# Editing a minibinder against a Chloroflexota DUF4911 protein

The starting design is a 91-residue minibinder that rests two helices against its target, a DUF4911 domain-containing protein from Chloroflexota.

Target: MPEETVRQYLFDRPGFYQIRIVGELDEHWLAHLEGLEISTNPWGKYQKVTQISGWLADQTALSGLLDLLSDLGRVILTVERIETDEEV

Starting design: MKKYKFSIKNADDKIVSKFFRALFRAYLEFKRAIKTASIDTLKALLKNLRIVFEDFFKKVGDENEYLRKILEDYYNLFLRIIRRRLRRRKR

This is the structural model for those sequences.
Amino acid sequence: MPEETVRQYLFDRPGFYQIRIVGELDEHWLAHLEGLEISTNPWGKYQKVTQISGWLADQTALSGLLDLLSDLGRVILTVERIETDEEV
Amino acid sequence: MKKYKFSIKNADDKIVSKFFRALFRAYLEFKRAIKTASIDTLKALLKNLRIVFEDFFKKVGDENEYLRKILEDYYNLFLRIIRRRLRRRKR
């Protein structure tokens, strides 16, 4: 496969992401956008970190979510795309 | 592990998810629109934002406090964004 074709394939397909933000997320409405799972636990040097996990339809959906978190004034610690064996 | 056990299943989860998807899409279009909006357009949007959200609140009704709270938070978010843009444009 040409390298450009591989980049287009990965950009336009669903991916499993984990996003960590500082503090608690006072609202649970993010969990209803795409079935995202939200939990709050200690992580690293922070006593409270909210992890948002789940499938996002494409990178445009990811960008929109990150914009929303920024507009809510949240500090974003990590954004990870988790590779799975279910990419058949 | 602290997982919420939601017992507000008065509405179909598909309907709730569809409603939030529409709100998020509206947010994205709102963000695009305000990037190039004139001061007059921003002032008009600020003045009319309550009317638009009243329709959403009516559709949700009083029976779902959770959804109403989310709508209030979106409304306050839109207000904050518009007011911040107006302050930067007025400097």

From binder helix 1, F20 lies on target H32, F24 on G64 and L65, and L28 on G64, while Y27 and K31 engage the target stretch from D67 to D71. From helix 3, Y66 and Y74 meet target H28 and W29, and L77, I81 and R84 gather around target D71. Binder K3, in a loop, pairs with target E37.

All structures and binding effects here come from computation, not measurement. Each mutant is built on and compared with the reference, the best design so far. Edits always name binder residues.

## S17K/R91Q

Neither S17 in helix 1 nor the terminal R91 touches the target steadily. Together, the edits are predicted to be very helpful, and this mutant becomes the reference. The pose shifts, with K17 hydrogen-bonding to the backbone of target A31 and L33 and lying against E34. Q91 stays unengaged, so the long, positive lysine is the likelier cause, though it is not tested alone.

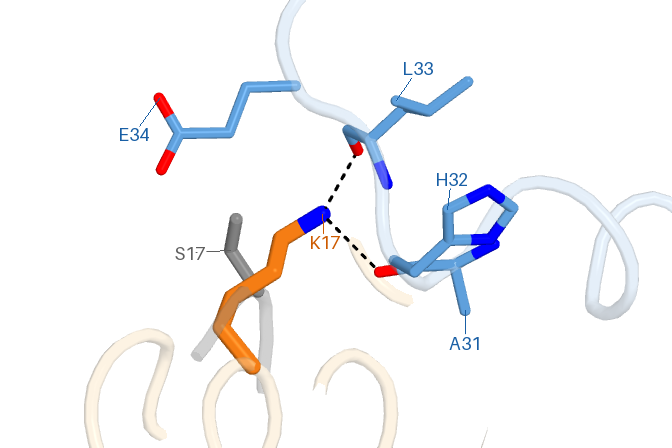
S17K near target A31, H32, L33 and E34, with the old side chain gray, the new one orange and target residues blue. The close-ups each come from a single predicted structure, whose polar contacts are dashed; only those that persist from model to model count as bonds in the text.

## F24Q/K31E

In helix 1, F24 now covers target H32, G64 and L68, and K31 forms a salt bridge with target D71. This pair is predicted to be very harmful, leaving no reliable pose. Lost nonpolar contact and an acid facing D71 could both contribute.

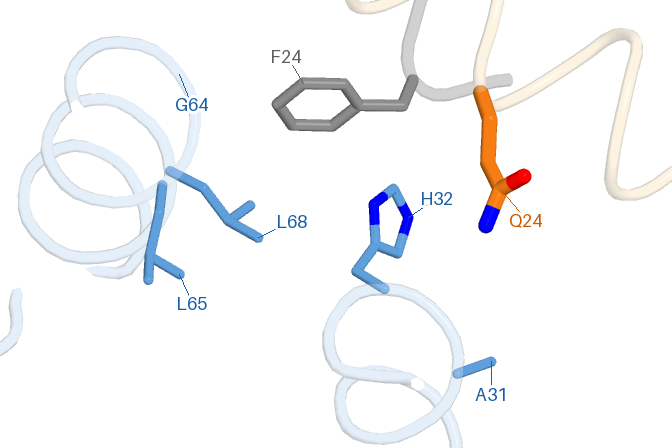
F24Q beside target H32, G64, L65 and L68.

## K17H/I81V

K17 binds the target's A31–E34 loop, and I81 in helix 3 rests on target D71. The prediction is a very harmful effect. V81 keeps its contact, but H17 only leans on target H32, and in the shifted pose binder Y27 loses its backbone hydrogen bonds. Histidine may lack the reach and charge the loop suits.

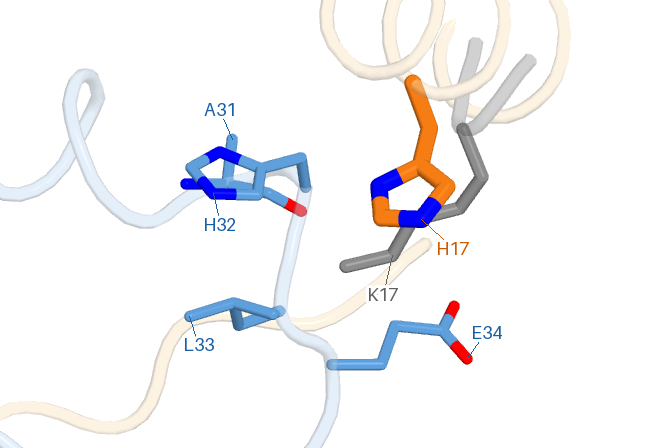
K17H beside target A31 through E34.

## Y74W

Y74 in helix 3 sits against target W29. Enlarging it is predicted to be harmful. W74 also reaches target L68, but the binder moves, breaking the salt bridge from R21 to target E34 and parting F24 from target H32. The added bulk seems to cost more than it gains.

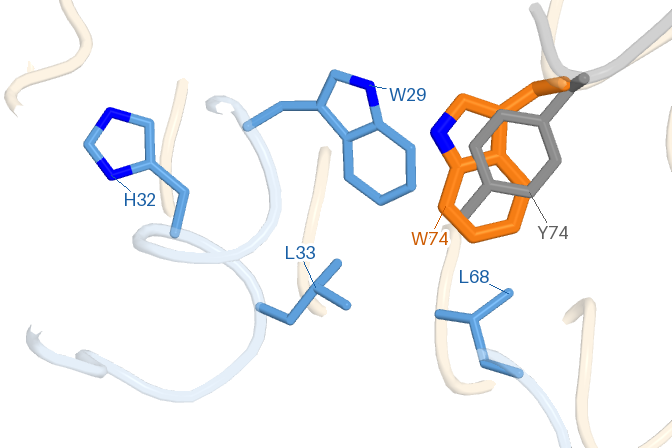
Y74W with target W29, H32, L33 and L68.

## K69L

K69 in helix 3 only brushes target D26 and H28, yet leucine here is predicted to be very harmful. L69 finds no lasting partner, and helix 1 loses contacts as the pose shifts. The lysine's charge may offset target D26, which lies close to the binder's own D73.

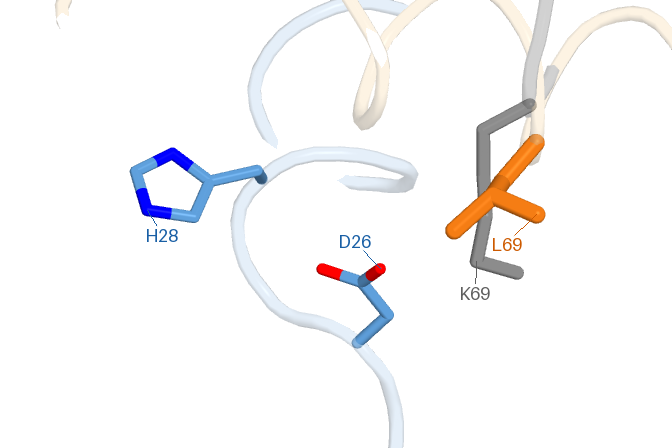
K69L near target D26 and H28.

## Y27H/R80H

Y27 lies on target L68 and D71, hydrogen-bonding to D71 and the backbone of D67 and L68. R80 in helix 3 bonds to the backbone of target D71. The two histidines are predicted to be very harmful, and the binder's placement becomes uncertain. Either may be too short to keep those bonds.

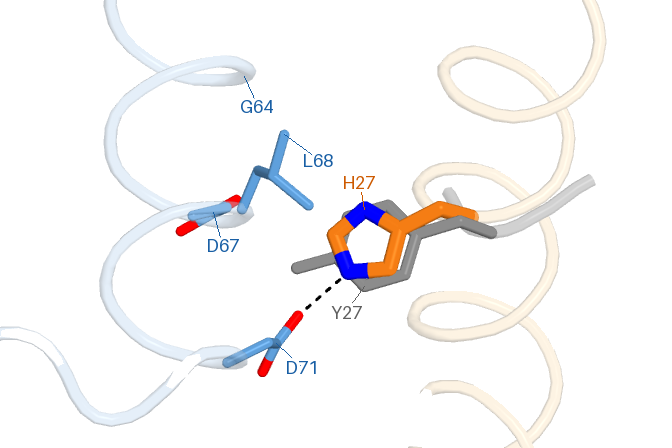
Y27H with target G64, D67, L68 and D71.

## R21Q/Y74M

R21 in helix 1 lies on target H32 and pairs with E34, while Y74 contacts target W29. A very harmful effect is predicted. M74 still meets W29, but Q21 lets go and the pose shifts. The missing salt bridge is a plausible cause, although the edits are not separated.

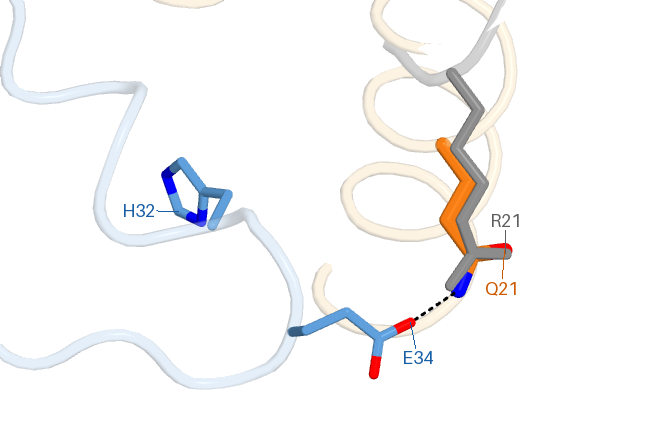
R21Q near target H32 and E34.

## F20V/Y74V

F20 rests on target A31 and H32, and Y74 on target W29. Shrinking both is predicted to be harmless, with about no change, so the reference stays. In an altered pose, V20 meets target W29, H32 and L33, and V74 retains W29. Neither ring appears essential, though opposing effects could be cancelling.

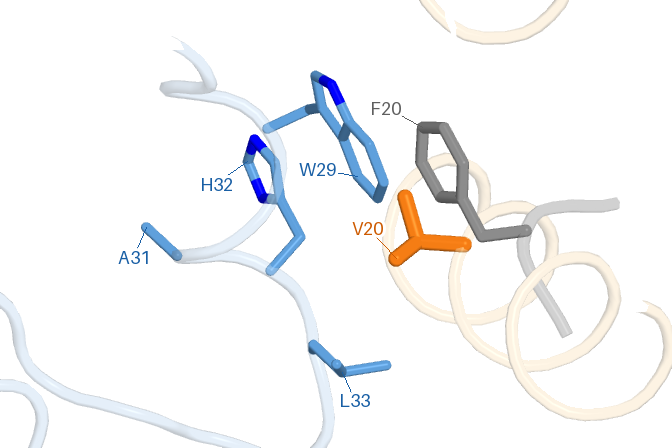
F20V among target W29, A31, H32 and L33.

## I8F/F24L

I8, in a binder loop, touches target A31, and F24 spans target H32, G64 and L68. These edits are predicted to be very harmful, and no dependable complex emerges. Both residues remain hydrophobic, which suggests that shape matters at one site or both.

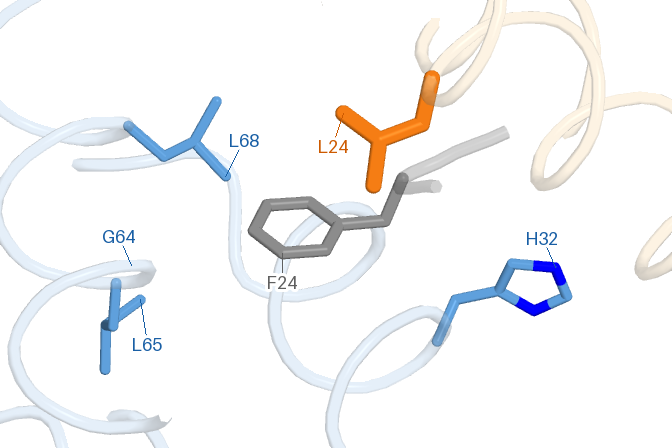
F24L with target H32, G64, L65 and L68.

## F24Y/Y66L

F24 sits on its patch around target L68, while Y66 in helix 3 only grazes target H28. The combination is predicted to be very harmful. L66 settles against H28, but Y24 makes just faint contact with target H32, G64 and L65. Its hydroxyl may fit poorly, though the edit at 66 could share the blame.

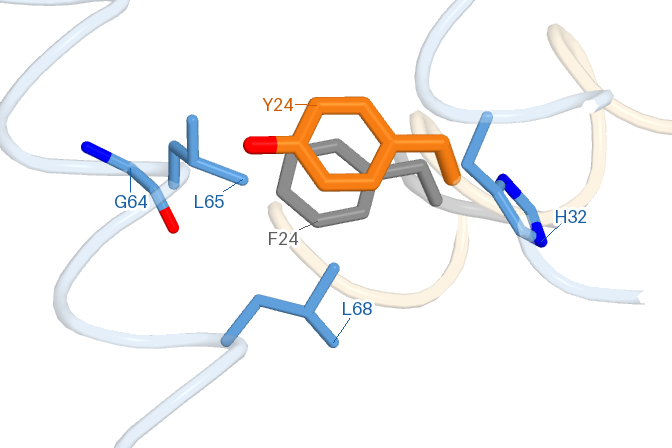
F24Y against target H32, G64, L65 and L68.

## R21Y/I81N

R21 engages target H32 and E34, and I81 leans on target D71. Replacing both is predicted to be very harmful, with no trustworthy pose. Tyrosine cannot form the salt bridge, and asparagine offers less nonpolar surface and tends to weaken helices.

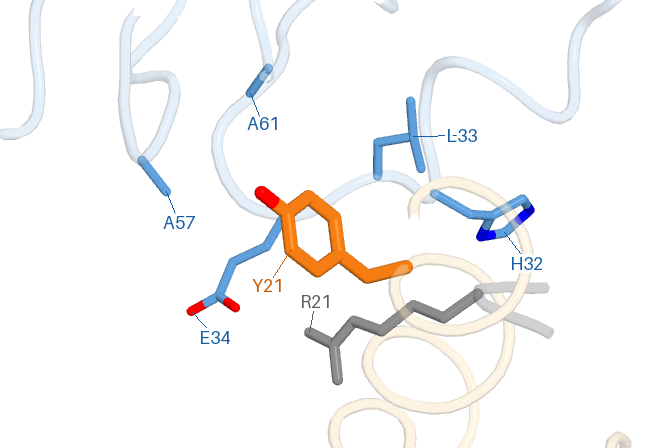
R21Y with target H32, L33, E34, A57 and A61.

## F24Q

This time F24, on target H32, G64 and L68, changes alone. That is predicted to be very harmful by itself. Q24 drifts to glancing contact with target L33 and E34, and binder R21 loses its salt bridge. The phenyl ring probably holds helix 1 in register.

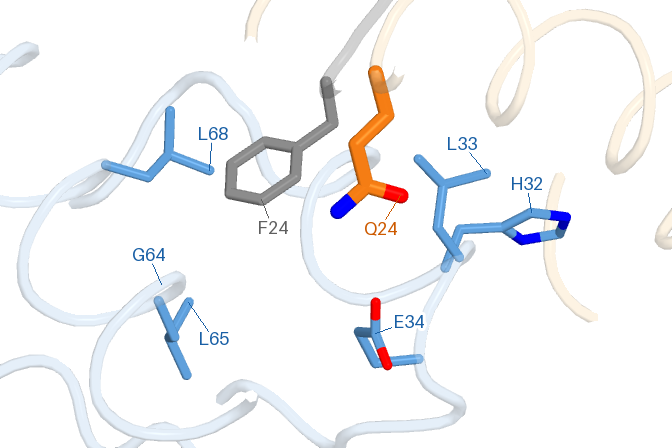
F24Q among target H32, L33, E34, G64, L65 and L68.

## R80F

R80 donates a hydrogen bond to the backbone of target D71. Phenylalanine is predicted to be very harmful, and the binder no longer settles convincingly. The ring supplies neither a donor nor a positive charge, which this acidic helix end likely favors.

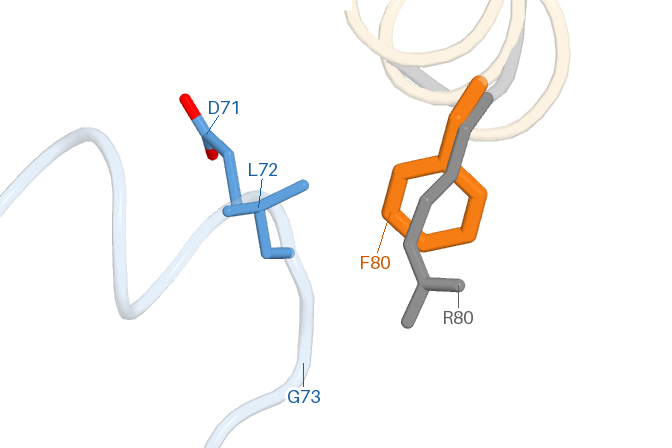
R80F, laid onto the reference pose, near target D71, L72 and G73.

## Y66T

Y66 makes only light contact with target H28. The predicted effect of threonine is nonetheless very harmful. T66 grazes H28 much as before, so the contacts do not explain the result.

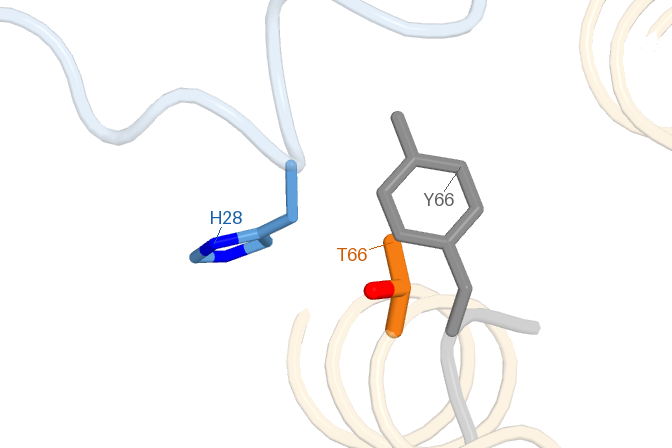
Y66T next to target H28.

## F20W

F20 lies over target A31 and H32. A larger ring is predicted to be harmful. W20 keeps both contacts and adds target H28, so the trouble may be crowding.

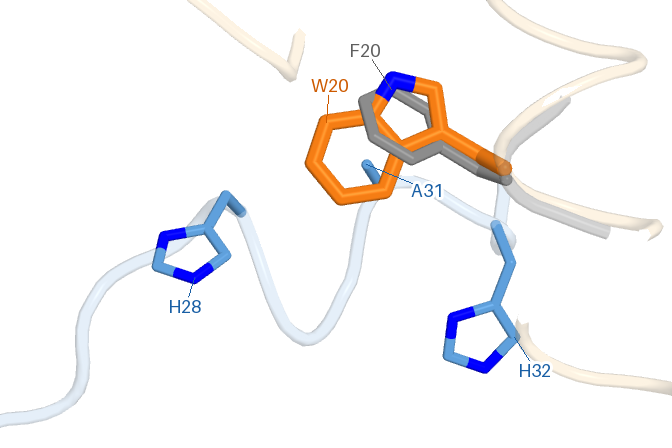
F20W with target H28, A31 and H32.

## F20A/Y74W

F20 contacts target A31 and H32, and Y74 target W29. This mutant is predicted to be harmful. A20 only skims target H32 and L33, while W74 again reaches target L68 and binder R21 again loses its salt bridge. Y74W alone behaves similarly, so alanine need not be at fault.

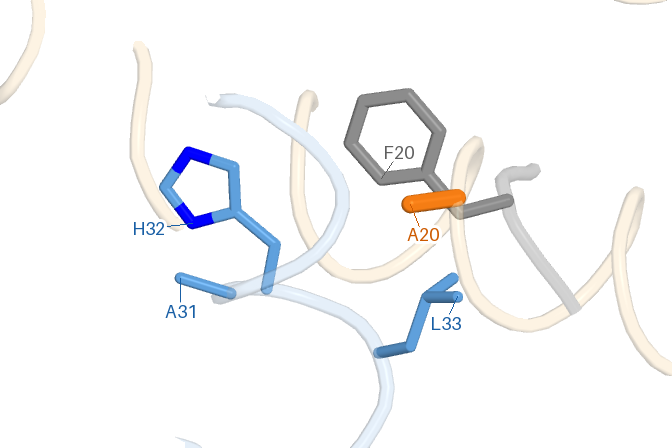
F20A near target A31, H32 and L33.

## F20G

Here F20 gives up its whole side chain, which rests on target A31 and H32. The edit is predicted to be helpful, and the mutant becomes the reference. G20 scarcely meets those residues, while binder D73 gains contact with target H28. Removing bulk may let the surrounding helices seat better, consistent with the cost of tryptophan.

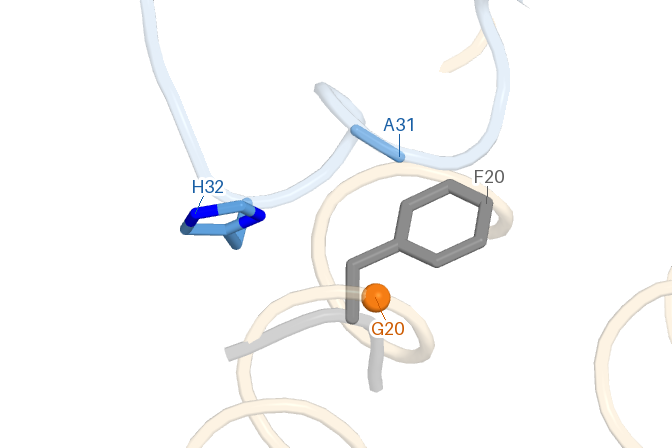
F20G beside target A31 and H32.

## K2N/F24A

K2, in a loop, has no stable partner, and F24 still covers target H32, G64 and L68. The pair is predicted to be very harmful, so the reference stands. N2 remains unengaged, A24 only brushes L68, and binder Y27 loses its backbone hydrogen bonds as the pose moves. Loss of the ring is the likelier cause.

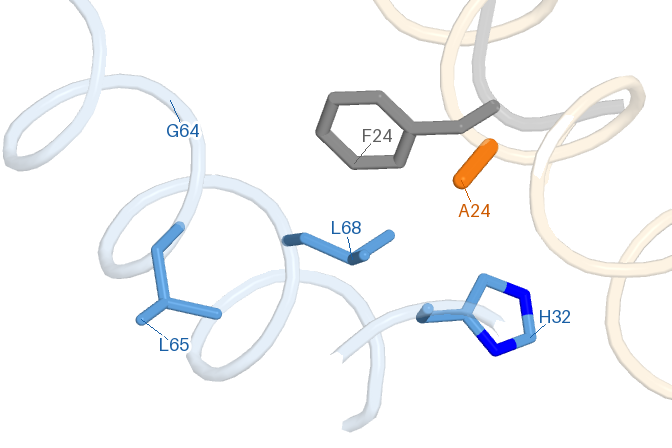
F24A with target H32, G64, L65 and L68.

## The final design

The best design carries S17K/F20G/R91Q. It is predicted to bind far better than the start, with a confidently modelled interface.

Final design: MKKYKFSIKNADDKIVKKFGRALFRAYLEFKRAIKTASIDTLKALLKNLRIVFEDFFKKVGDENEYLRKILEDYYNLFLRIIRRRLRRRKQ

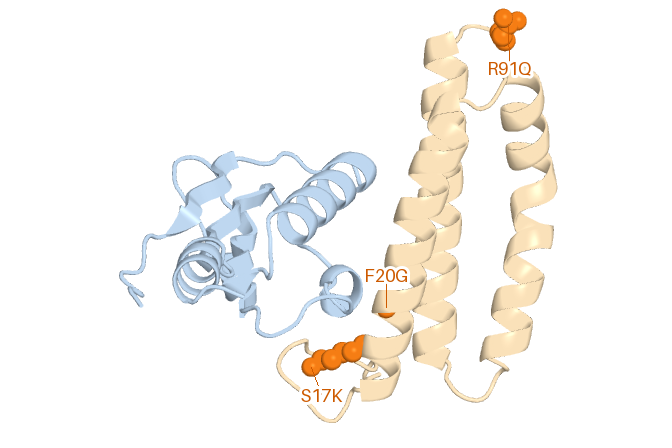
The final complex, with the target pale blue, the binder pale orange and side chains that differ from the start as orange spheres.

## What this target wants

The predictions favor a hydrophobic center edged with positive charge. At the center, binder F24 covers target H32, G64 and L68, and Y27 combines packing with hydrogen bonds around target D67, L68 and D71. Every mutant that replaces either fares much worse, although only F24Q is tested alone.

Around them, long basic side chains meet target acids: K17 and R21 pair with E34, K31 with D71, K69 with D26, and K9 with E37. Binder Y74, L77 and I81 supply packing from target W29 across to D71, while F6 and I8 lie along the target's E27–A31 stretch. R80 and Y66 are also worth keeping, though neither is a prominent contact in the final model.

The predictions favor minimal bulk at binder position 20. They disfavor tryptophan at 20 or 74, a polar residue at 24, and trading the charges at 69 or 80 for hydrophobic groups.